Student: The target is Maker402 from Drosophila busckii, possibly just one domain of it, and the binder is a 94-residue minibinder.

Target sequence: MLLIMEYAENGSLDAYIHTSGLVLKFENLLNLMRQCVKGLAYLHGREPKMMHRDVKPANVLLTSNYRKLKICDFGLVKSIASKNTENIGSAAYTAPEIYNTNRYDEKCDVYSFGIMLWEVMSQRKPFENWVPFNIMYHVLMQKKRPDINAIDGDDIKTIITRCWEHDPNRRPSMKDLEL

Starting binder: MIKKELEQKFKADDKDKKLIVKAKKYDDDSIDAEVELKGDFSVEEYKELKKKVKENLEKLEELAKELGVEGEELGGYMLVRALARLEEEIKKLQ

Predicted starting complex, target first:
């Protein structure tokens, strides 16, 4: 499998928000998140429709002095031939419907983006120190989510909570978020 | 193509009714988990089976480790999928 990417000299979004020691300006973080929305909206608008399936800060790379991003590791290309293959990666970003069925649709990326947006804007790790089963169980059975009160700004809170709605049909599309 | 497949069975009381949790590793090292349910269960039998499955997270983690992957992630995934399937079946009967 070949991924066509430019070198991303500023490392991952995960490193930037948690370990870099750099000043994290709110406006730059929000601009980076808008770029993520555009990238995912483009992917979701392809024919046939494409999904990332592994949206998280570690898969977002930064360039241009932390002002631009590229989304990497497109799991959708690898998973077309393996529709019944489940992603066993990070539980914190996995949409609850993944546990009830195989892959549902692109709304699972919207859920993962909601968790990522919370992580970026709070600069906290979602479900930190939880074992995977506890995350999976509480997200699915009890509709548990990261602490929304860690977020400043009602507009950002609203976007996050809509993206991580339990019912994928209640989540906005990435196209909706772009507008 | 499946490179390796392992399974764990959970049975209801003294009948050929069972839940089977399978873990599969493919040639490209991808992992899949499947849940099969055999037999027609009452609501009470589903609830008993759900309890048995919950009590056996360690067995599922050990099964996952035999595939050479992170046992907590796959084991937890297998368990949640089994519990979700059982909850779905209970809802159908109510």
């Amino acid at each position: 499998m070949l991924l066509i990417m430019e070198y991303a000299e500023n490392g991952s979004l995960d490193a930037y928000i948690h370990t870099s020691g750099l000043v994290l300006k709110f406006e730059n973080l929000l601009n980076l998140m808008r770029q993520c929305v555009k990238g995912l909206a483009y992917l979701h608008g392809r024919e046939p429709k494409m999904m990332h399936r592994d949206v998280k800060p570690a898969n977002v790379l930064l360039t241009s002095n932390y002002r631009k991003l590229k989304i990497c590791d497109f799991g959708l290309v690898k998973s077309i031939a393996s529709k019944n293959t489940e992603n066993i990666g990070s539980a914190a970003y996995t949409a609850p419907e993944i546990y009830n069925t195989n892959r549902y649709d692109e709304k699972c990326d919207v859920y993962s983006f909601g968790i990522m947006l919370w992580e970026v804007m709070s600069q906290r790790k979602p479900f930190e120190n939880w074992v995977p089963f506890n995350i999976m169980y509480h997200v699915l059975m009890q509709k548990k989510r990261p602490d929304i009160n860690a977020i400043d700004g009602d507009d950002i809170k609203t976007i996050i909570t809509r993206c991580w709605e339990h019912d994928p049909n209640r989540r906005p599309s990435m196209k909706d978020l772009e507008l | 193509m499946i490179k390796k497949e392992l399974e764990q069975k959970f049975k209801a009381d003294d009948k050929d009714k069972k839940l089977i949790v399978k873990a599969k590793k493919y040639d490209d090292d991808s992992i899949d988990a499947e849940v099969e349910l055999k037999g027609d269960f009452s609501v009470e039998e589903y609830k008993e089976l759900k309890k048995k499955v919950k009590e056996n997270l360690e067995k599922l983690e050990e099964l996952a480790k035999e595939l050479g992957v992170e046992g907590e992630e796959l084991g937890g995934y297998m368990l949640v999928r089994a519990l979700a399937r059982l909850e779905e079946e209970i809802k159908k009967l109510q």

Where do they meet?

Tutor: The binder's third helix lies against a largely hydrophobic helical surface, including target Y99, P132, F133, M136 and Y137. Its third strand meets a target loop carrying T85 and I88. All structures and binding effects here are computed, not measured. Each step mutates the parent, the best design so far.

Student: What does E to W at position 72 do?

Tutor: The predicted effect is negative. Binder E72, in the third helix, rests against target P132, and with tryptophan no reliable pose emerges. The ring may be too bulky there. The parent stays.

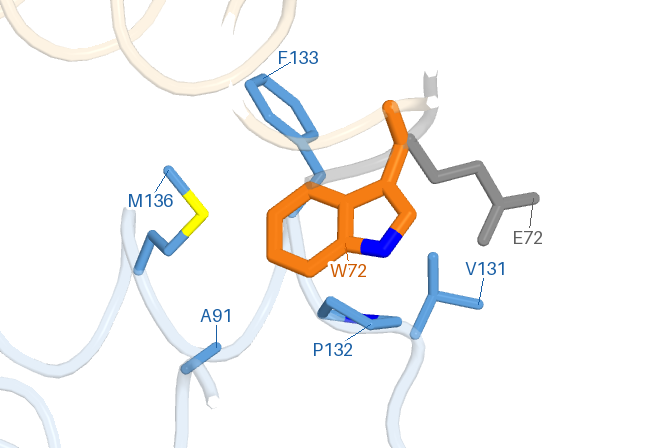
E to W at position 72 near target P132 and F133, with the old side chain gray, the new one orange and target residues blue. Throughout, dashed lines are the polar contacts of just the one model drawn; the discussion ignores those that don't recur across predictions.

Student: And E to Q at 72, with Y to D at 77?

Tutor: The pair is expected to reduce affinity, and its placement is uncertain. Besides E72's contact, it alters binder Y77, which hydrogen-bonds to target E86 and packs against I88, Y99 and M136. Aspartate would plausibly cover less and repel E86, though either mutation could be responsible.

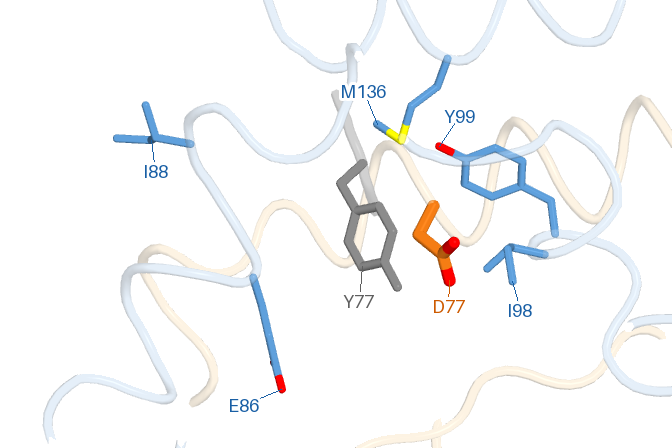
Y to D at position 77, with target E86, I88, Y99 and M136.

Student: What about I to V at 31 and K to Y at 54?

Tutor: The modelled interface improves, making this the parent. In the third strand, V31 lets go of target I88. In the first helix, Y54 trades lysine's hydrogen bond and packing with target Y137 for packing on F133. Pairing aromatic rings may help, but the mutations aren't separated.

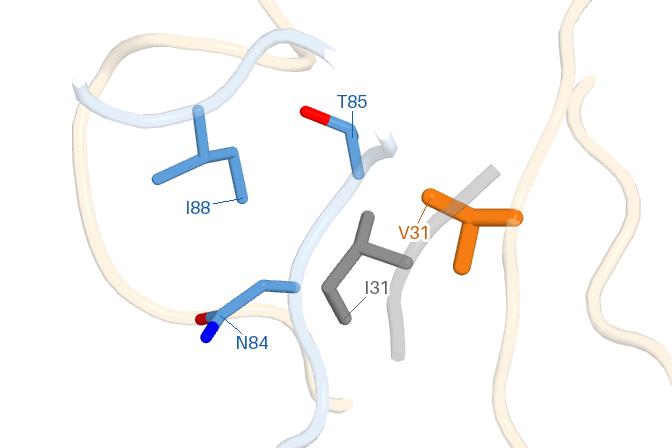
I to V at position 31, near target T85 and I88.

Student: How does E to L at 73 fare?

Tutor: It is less likely to bind, by the model, and is dropped. Binder E73 touches target P132 and M136, while the leucine variant has no dependable pose. Those nonpolar neighbors should suit leucine, so the contacts don't explain this.

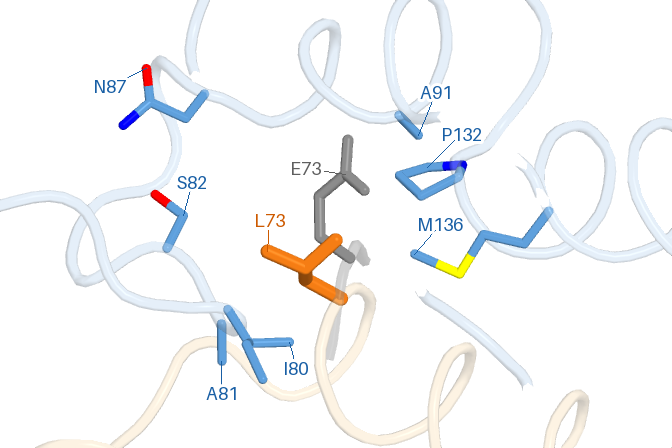
E to L at position 73, with target A91, P132 and M136.

Student: Next is V to I at 69 with E to Q at 87.

Tutor: The predicted effect is strongly negative, and the binder can't be placed with confidence. Its loop residue V69 has no steady target contact, while its E87, in the third helix, lies against target M141. Both mutations are conservative, and the cause is unclear.

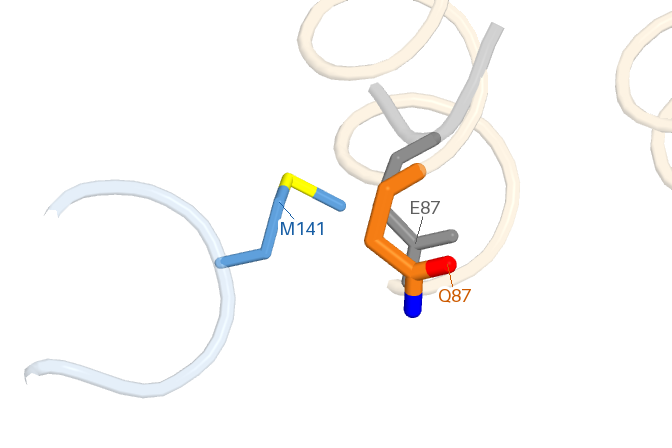
E to Q at position 87, beside target M141.

Student: What of V to S at 80 and R to Q at 81?

Tutor: The modelled interface deteriorates sharply, leaving no trustworthy pose. Binder V80 nestles among target Y99, F133, M136, Y137 and L140, and binder R81 packs on Y99 and hydrogen-bonds to its backbone. Serine probably suits that greasy hollow poorly, and glutamine has less reach than arginine.

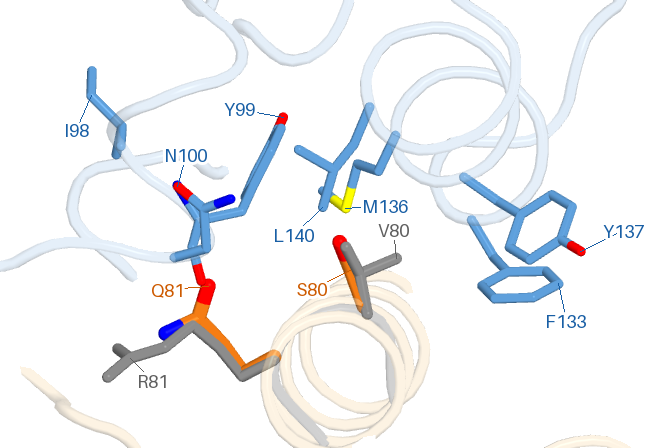
V to S at position 80 and R to Q at 81, overlaid on the parent's pose near target Y99, F133 and M136.

Student: Now L to V at 63, G to P at 71 and L to S at 79?

Tutor: Together they are expected to enhance affinity, and all carry forward. Binder positions 63 and 71 make no steady target contact before or after. S79 keeps leucine's contact with target F133, and binder E73 gains target G89. Proline might stiffen the start of the third helix, but no mutation can be credited individually.

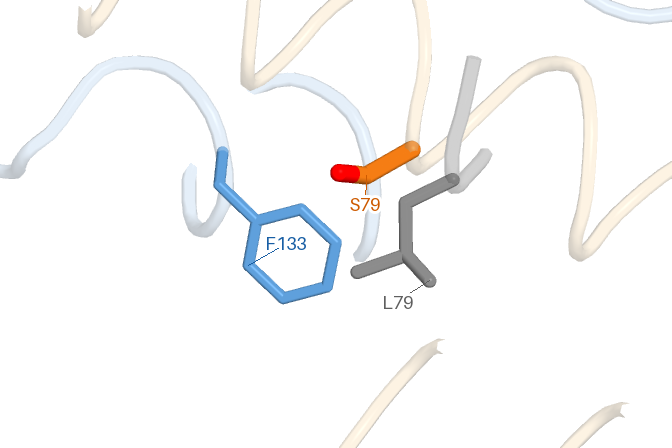
L to S at position 79, beside target F133.

Student: And L to I at 57, E to T at 73 and R to F at 81?

Tutor: By the model, binding becomes less likely. I57, in the second helix, still meets target F133, but T73 keeps target I88 while losing G89 and P132. F81 packs on target Y99 and N100 but cannot make arginine's hydrogen bond. The pose shifts: binder E87 gains target M141, while binder V31 and L74 leave target I88 and binder Y77 leaves M136. Those losses may outweigh the gains.

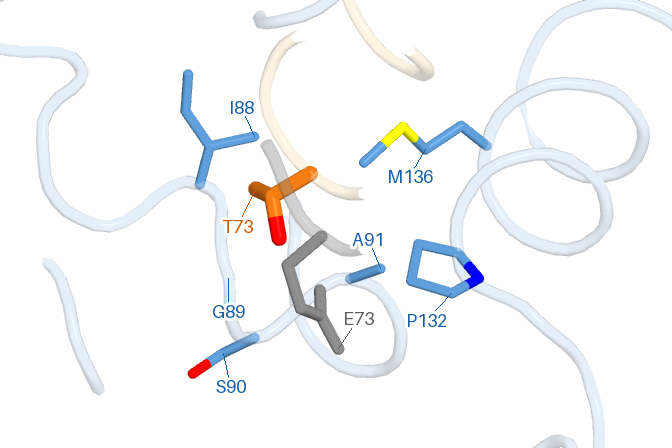
E to T at position 73, with target I88, G89 and P132.

Student: What happens with S to T at 30 and V to I at 31?

Tutor: Predicted binding is essentially unchanged, so the parent stays. T30 keeps target T85 and adds N87. Position 31, which in this parent touches target I88 again, swaps that for a backbone-to-backbone hydrogen bond with E86. Binder E73 loses target G89, and the trades seem to cancel.

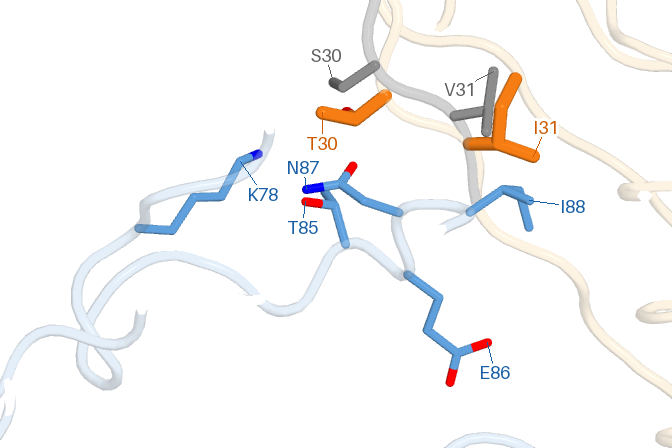
S to T at position 30 and V to I at 31, along target T85, E86, N87 and I88.

Student: How about V to W at 80?

Tutor: A large drop in affinity is expected, with no credible pose. Valine fits among target Y99, F133, M136 and Y137, where tryptophan probably lacks room. With the serine variant, this suggests a need for something both compact and nonpolar.

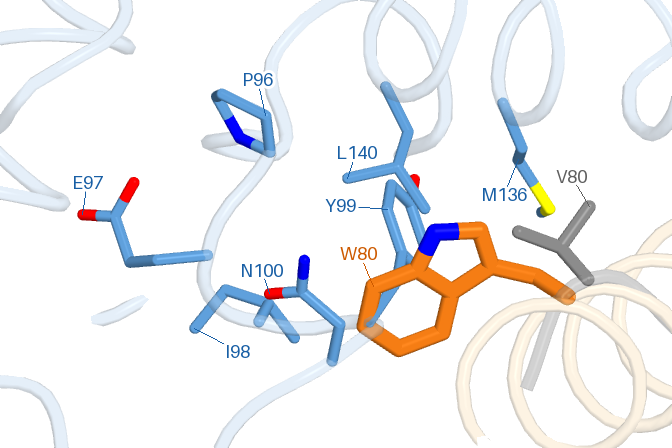
V to W at position 80, overlaid on the parent's pose near target Y99, M136 and L140.

Student: And L to Y at 74?

Tutor: The predicted effect is positive, giving a new parent. Leucine, in the third helix, touches only target I88. Tyrosine keeps that, adds N87 and hydrogen-bonds to the I88 backbone. Binder S30 and D32 gain target E86 and T85 respectively, though binder V31 and E73 lose target I88, and E73 also loses G89. A ring with a polar tip seems suited to a loop offering both a greasy side chain and exposed backbone.

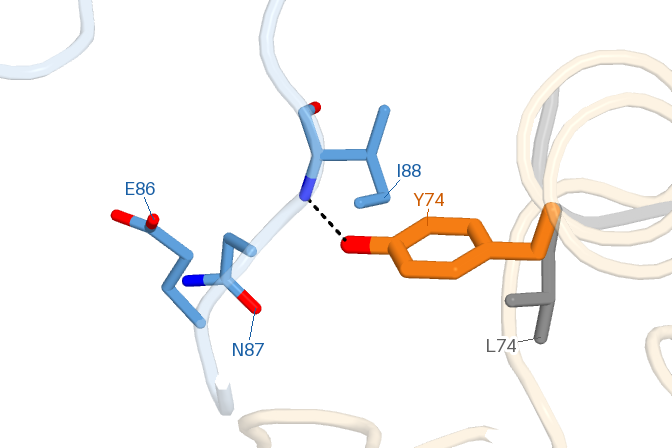
L to Y at position 74, with target E86, N87 and I88.

Student: What about D to E at 29, E to L at 73 and Y to F at 74?

Tutor: The modelled interface is about as good as before, and the parent stands. Position 29 loses its faint touch on target N87, and L73 moves from target P132 to I88 and A91. F74 keeps I88 but loses N87 and the hydrogen bond, while binder S30 and D32 lose target E86 and T85. Leucine's packing may offset these losses.

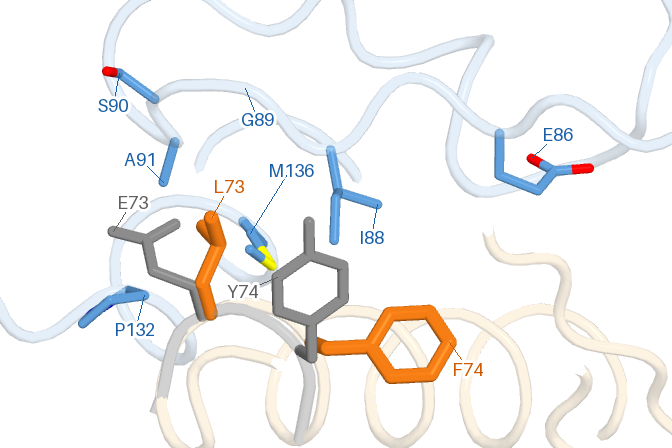
E to L at position 73 and Y to F at 74, near target I88, A91 and P132.

Student: Then L to N at 57 with Y to R at 74?

Tutor: This is far less likely to bind, by the model, and its pose is unresolved. Binder L57 covers target F133 and binder Y74 covers target I88. Polar or charged replacements plausibly serve those hydrophobic partners poorly.

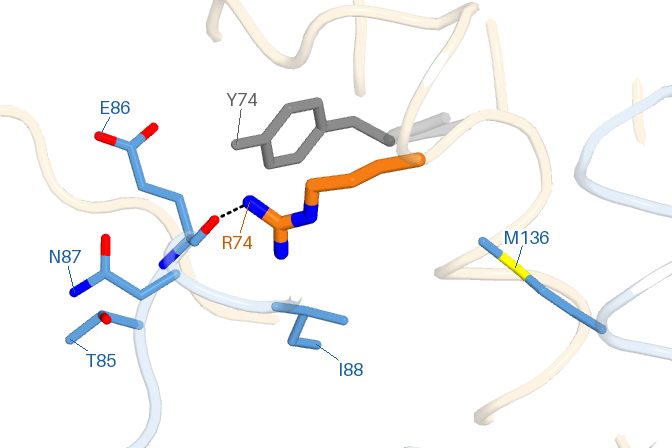
Y to R at position 74, near target N87 and I88.

Student: What do G to Y at 76, S to E at 79 and L to Q at 83 do?

Tutor: The predicted effect is heavily negative, with no convincing placement. All lie in the third helix facing target F133: G76 grazes it and M136, S79 touches it, and L83 packs on it and Y137. Crowding at 76, charge at 79 or polarity at 83 could each contribute.

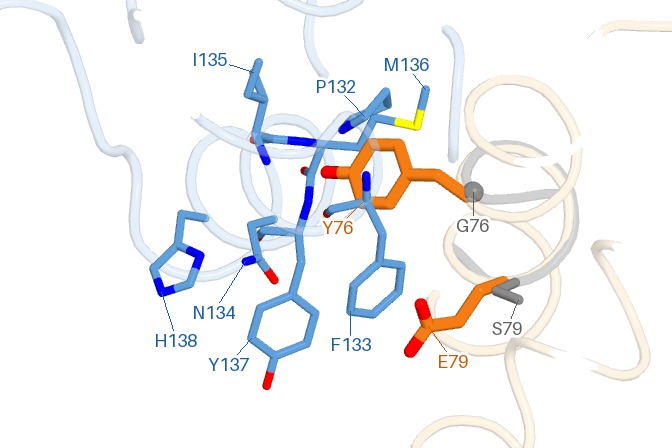
G to Y at position 76 and S to E at 79, overlaid on the parent's pose near target F133, M136 and Y137.

Student: And Y to L at 77?

Tutor: The modelled interface deteriorates. Leucine still meets target I88, Y99 and M136. Binder Y74 and R81 gain hydrogen bonds to the backbone of target E86 and I98 respectively, and binder E87 gains M141, while binder D32 loses target T85. The contacts don't readily explain the decline; perhaps the ring fills the space better.

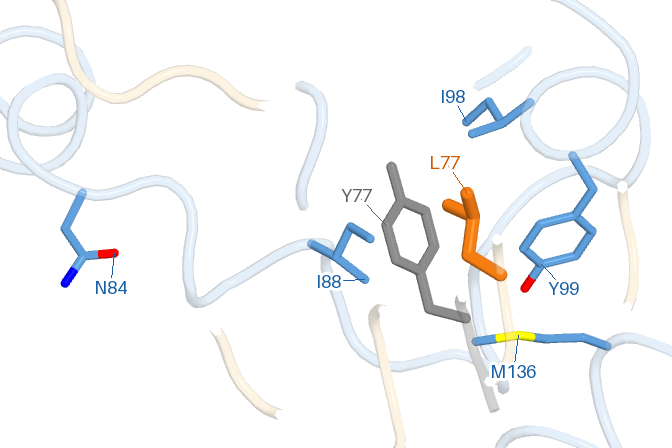
Y to L at position 77, among target I88, Y99 and M136.

Student: What about Y to F at 54 with E to L at 73?

Tutor: This pair is expected to enhance affinity and becomes the parent. F54 keeps target F133 and adds Y137, while L73 leaves target P132 for I88 and M136. Binder V31 and R81 gain hydrogen bonds to the backbone of target E86 and I98 respectively. Added hydrophobic packing may help, but leucine alone was unfavorable earlier, so either its effect depends on context or F54 supplies the gain.

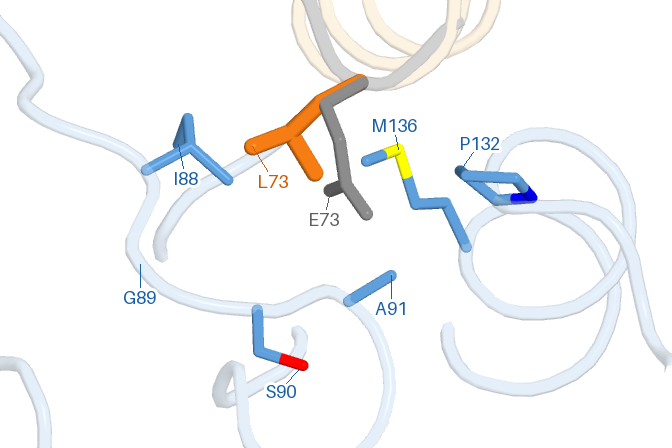
E to L at position 73, with target I88, P132 and M136.

Student: How does E to P at 87 turn out?

Tutor: Binding is much less likely, by the model, and no pose is well supported. Binder E87 lies against target M141. Proline lacks its reach and charge and may also disrupt the helix.

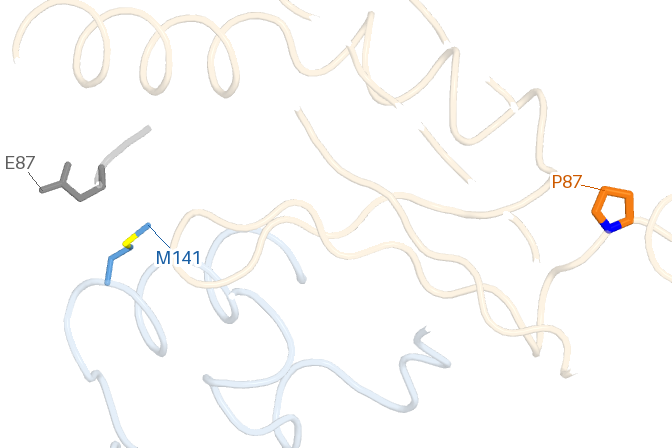
E to P at position 87, overlaid on the parent's pose beside target M141.

Student: And S to G at 30, L to F at 73 and E to Q at 87?

Tutor: The predicted effect is severely negative, and the pose is uncertain. In the parent, S30 hydrogen-bonds to target T85 and touches E86, L73 fits against target I88 and M136, and E87 meets target M141. Glycine removes a hydroxyl, and phenylalanine may crowd its neighbors. Every variant replacing binder E87 fares badly, hinting that glutamate matters, though glutamine is never tried alone.

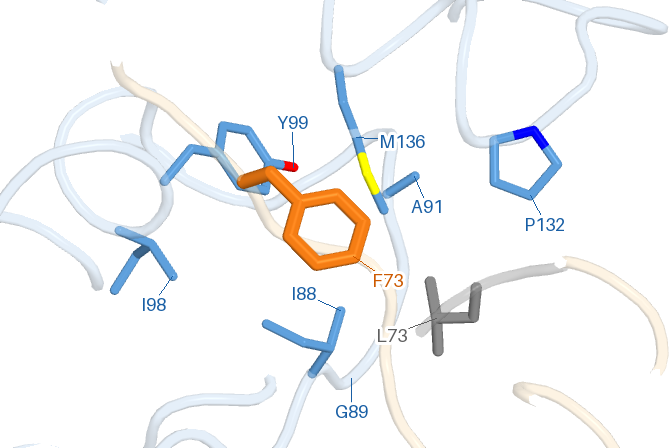
L to F at position 73, overlaid on the parent's pose near target I88 and M136.

Student: Which design is best overall?

Tutor: The one from step 16, predicted to bind far better than the start, with a confidently modelled interface. It carries V31, F54, V63, P71, L73, Y74 and S79.

Final binder: MIKKELEQKFKADDKDKKLIVKAKKYDDDSVDAEVELKGDFSVEEYKELKKKVFENLEKLEEVAKELGVEPELYGGYMSVRALARLEEEIKKLQ

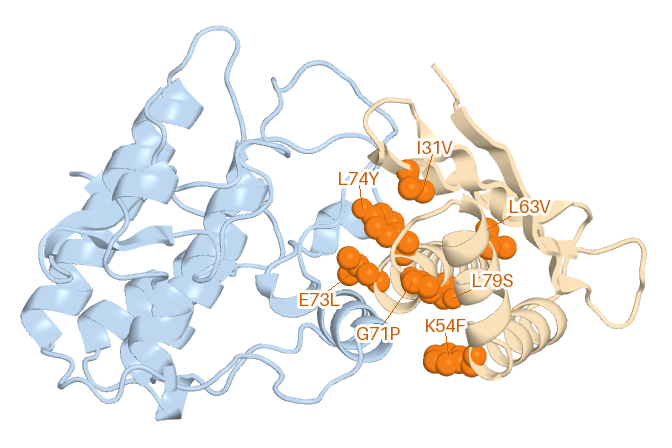
The final complex, with the target pale blue, the binder pale orange and side chains that differ from the start as orange spheres.

Student: So what does this target want from a binder?

Tutor: The predictions favor a compact, nonpolar V80 among target Y99, F133, M136 and Y137, with binder F54, L57 and L83 around target F133. They favor tyrosines at binder 74 and 77, the first bonding to target I88's backbone, the second spanning I88, Y99 and M136. Leucine at 73 fits in the final context.

Polar residues complete the interface: binder S30 and the V31 backbone bond to target T85 and E86, binder R81 reaches target N102 and the backbone of I98 and Y99, and binder E72 and E87 rest on target P132 and M141.

The predictions disfavor tryptophan at 72 or 80, leucine at 77 and proline at 87. Less certainly, since those mutations come in groups, they argue against bulk at 76 and polar replacements for the hydrophobic residues at 57, 80 and 83.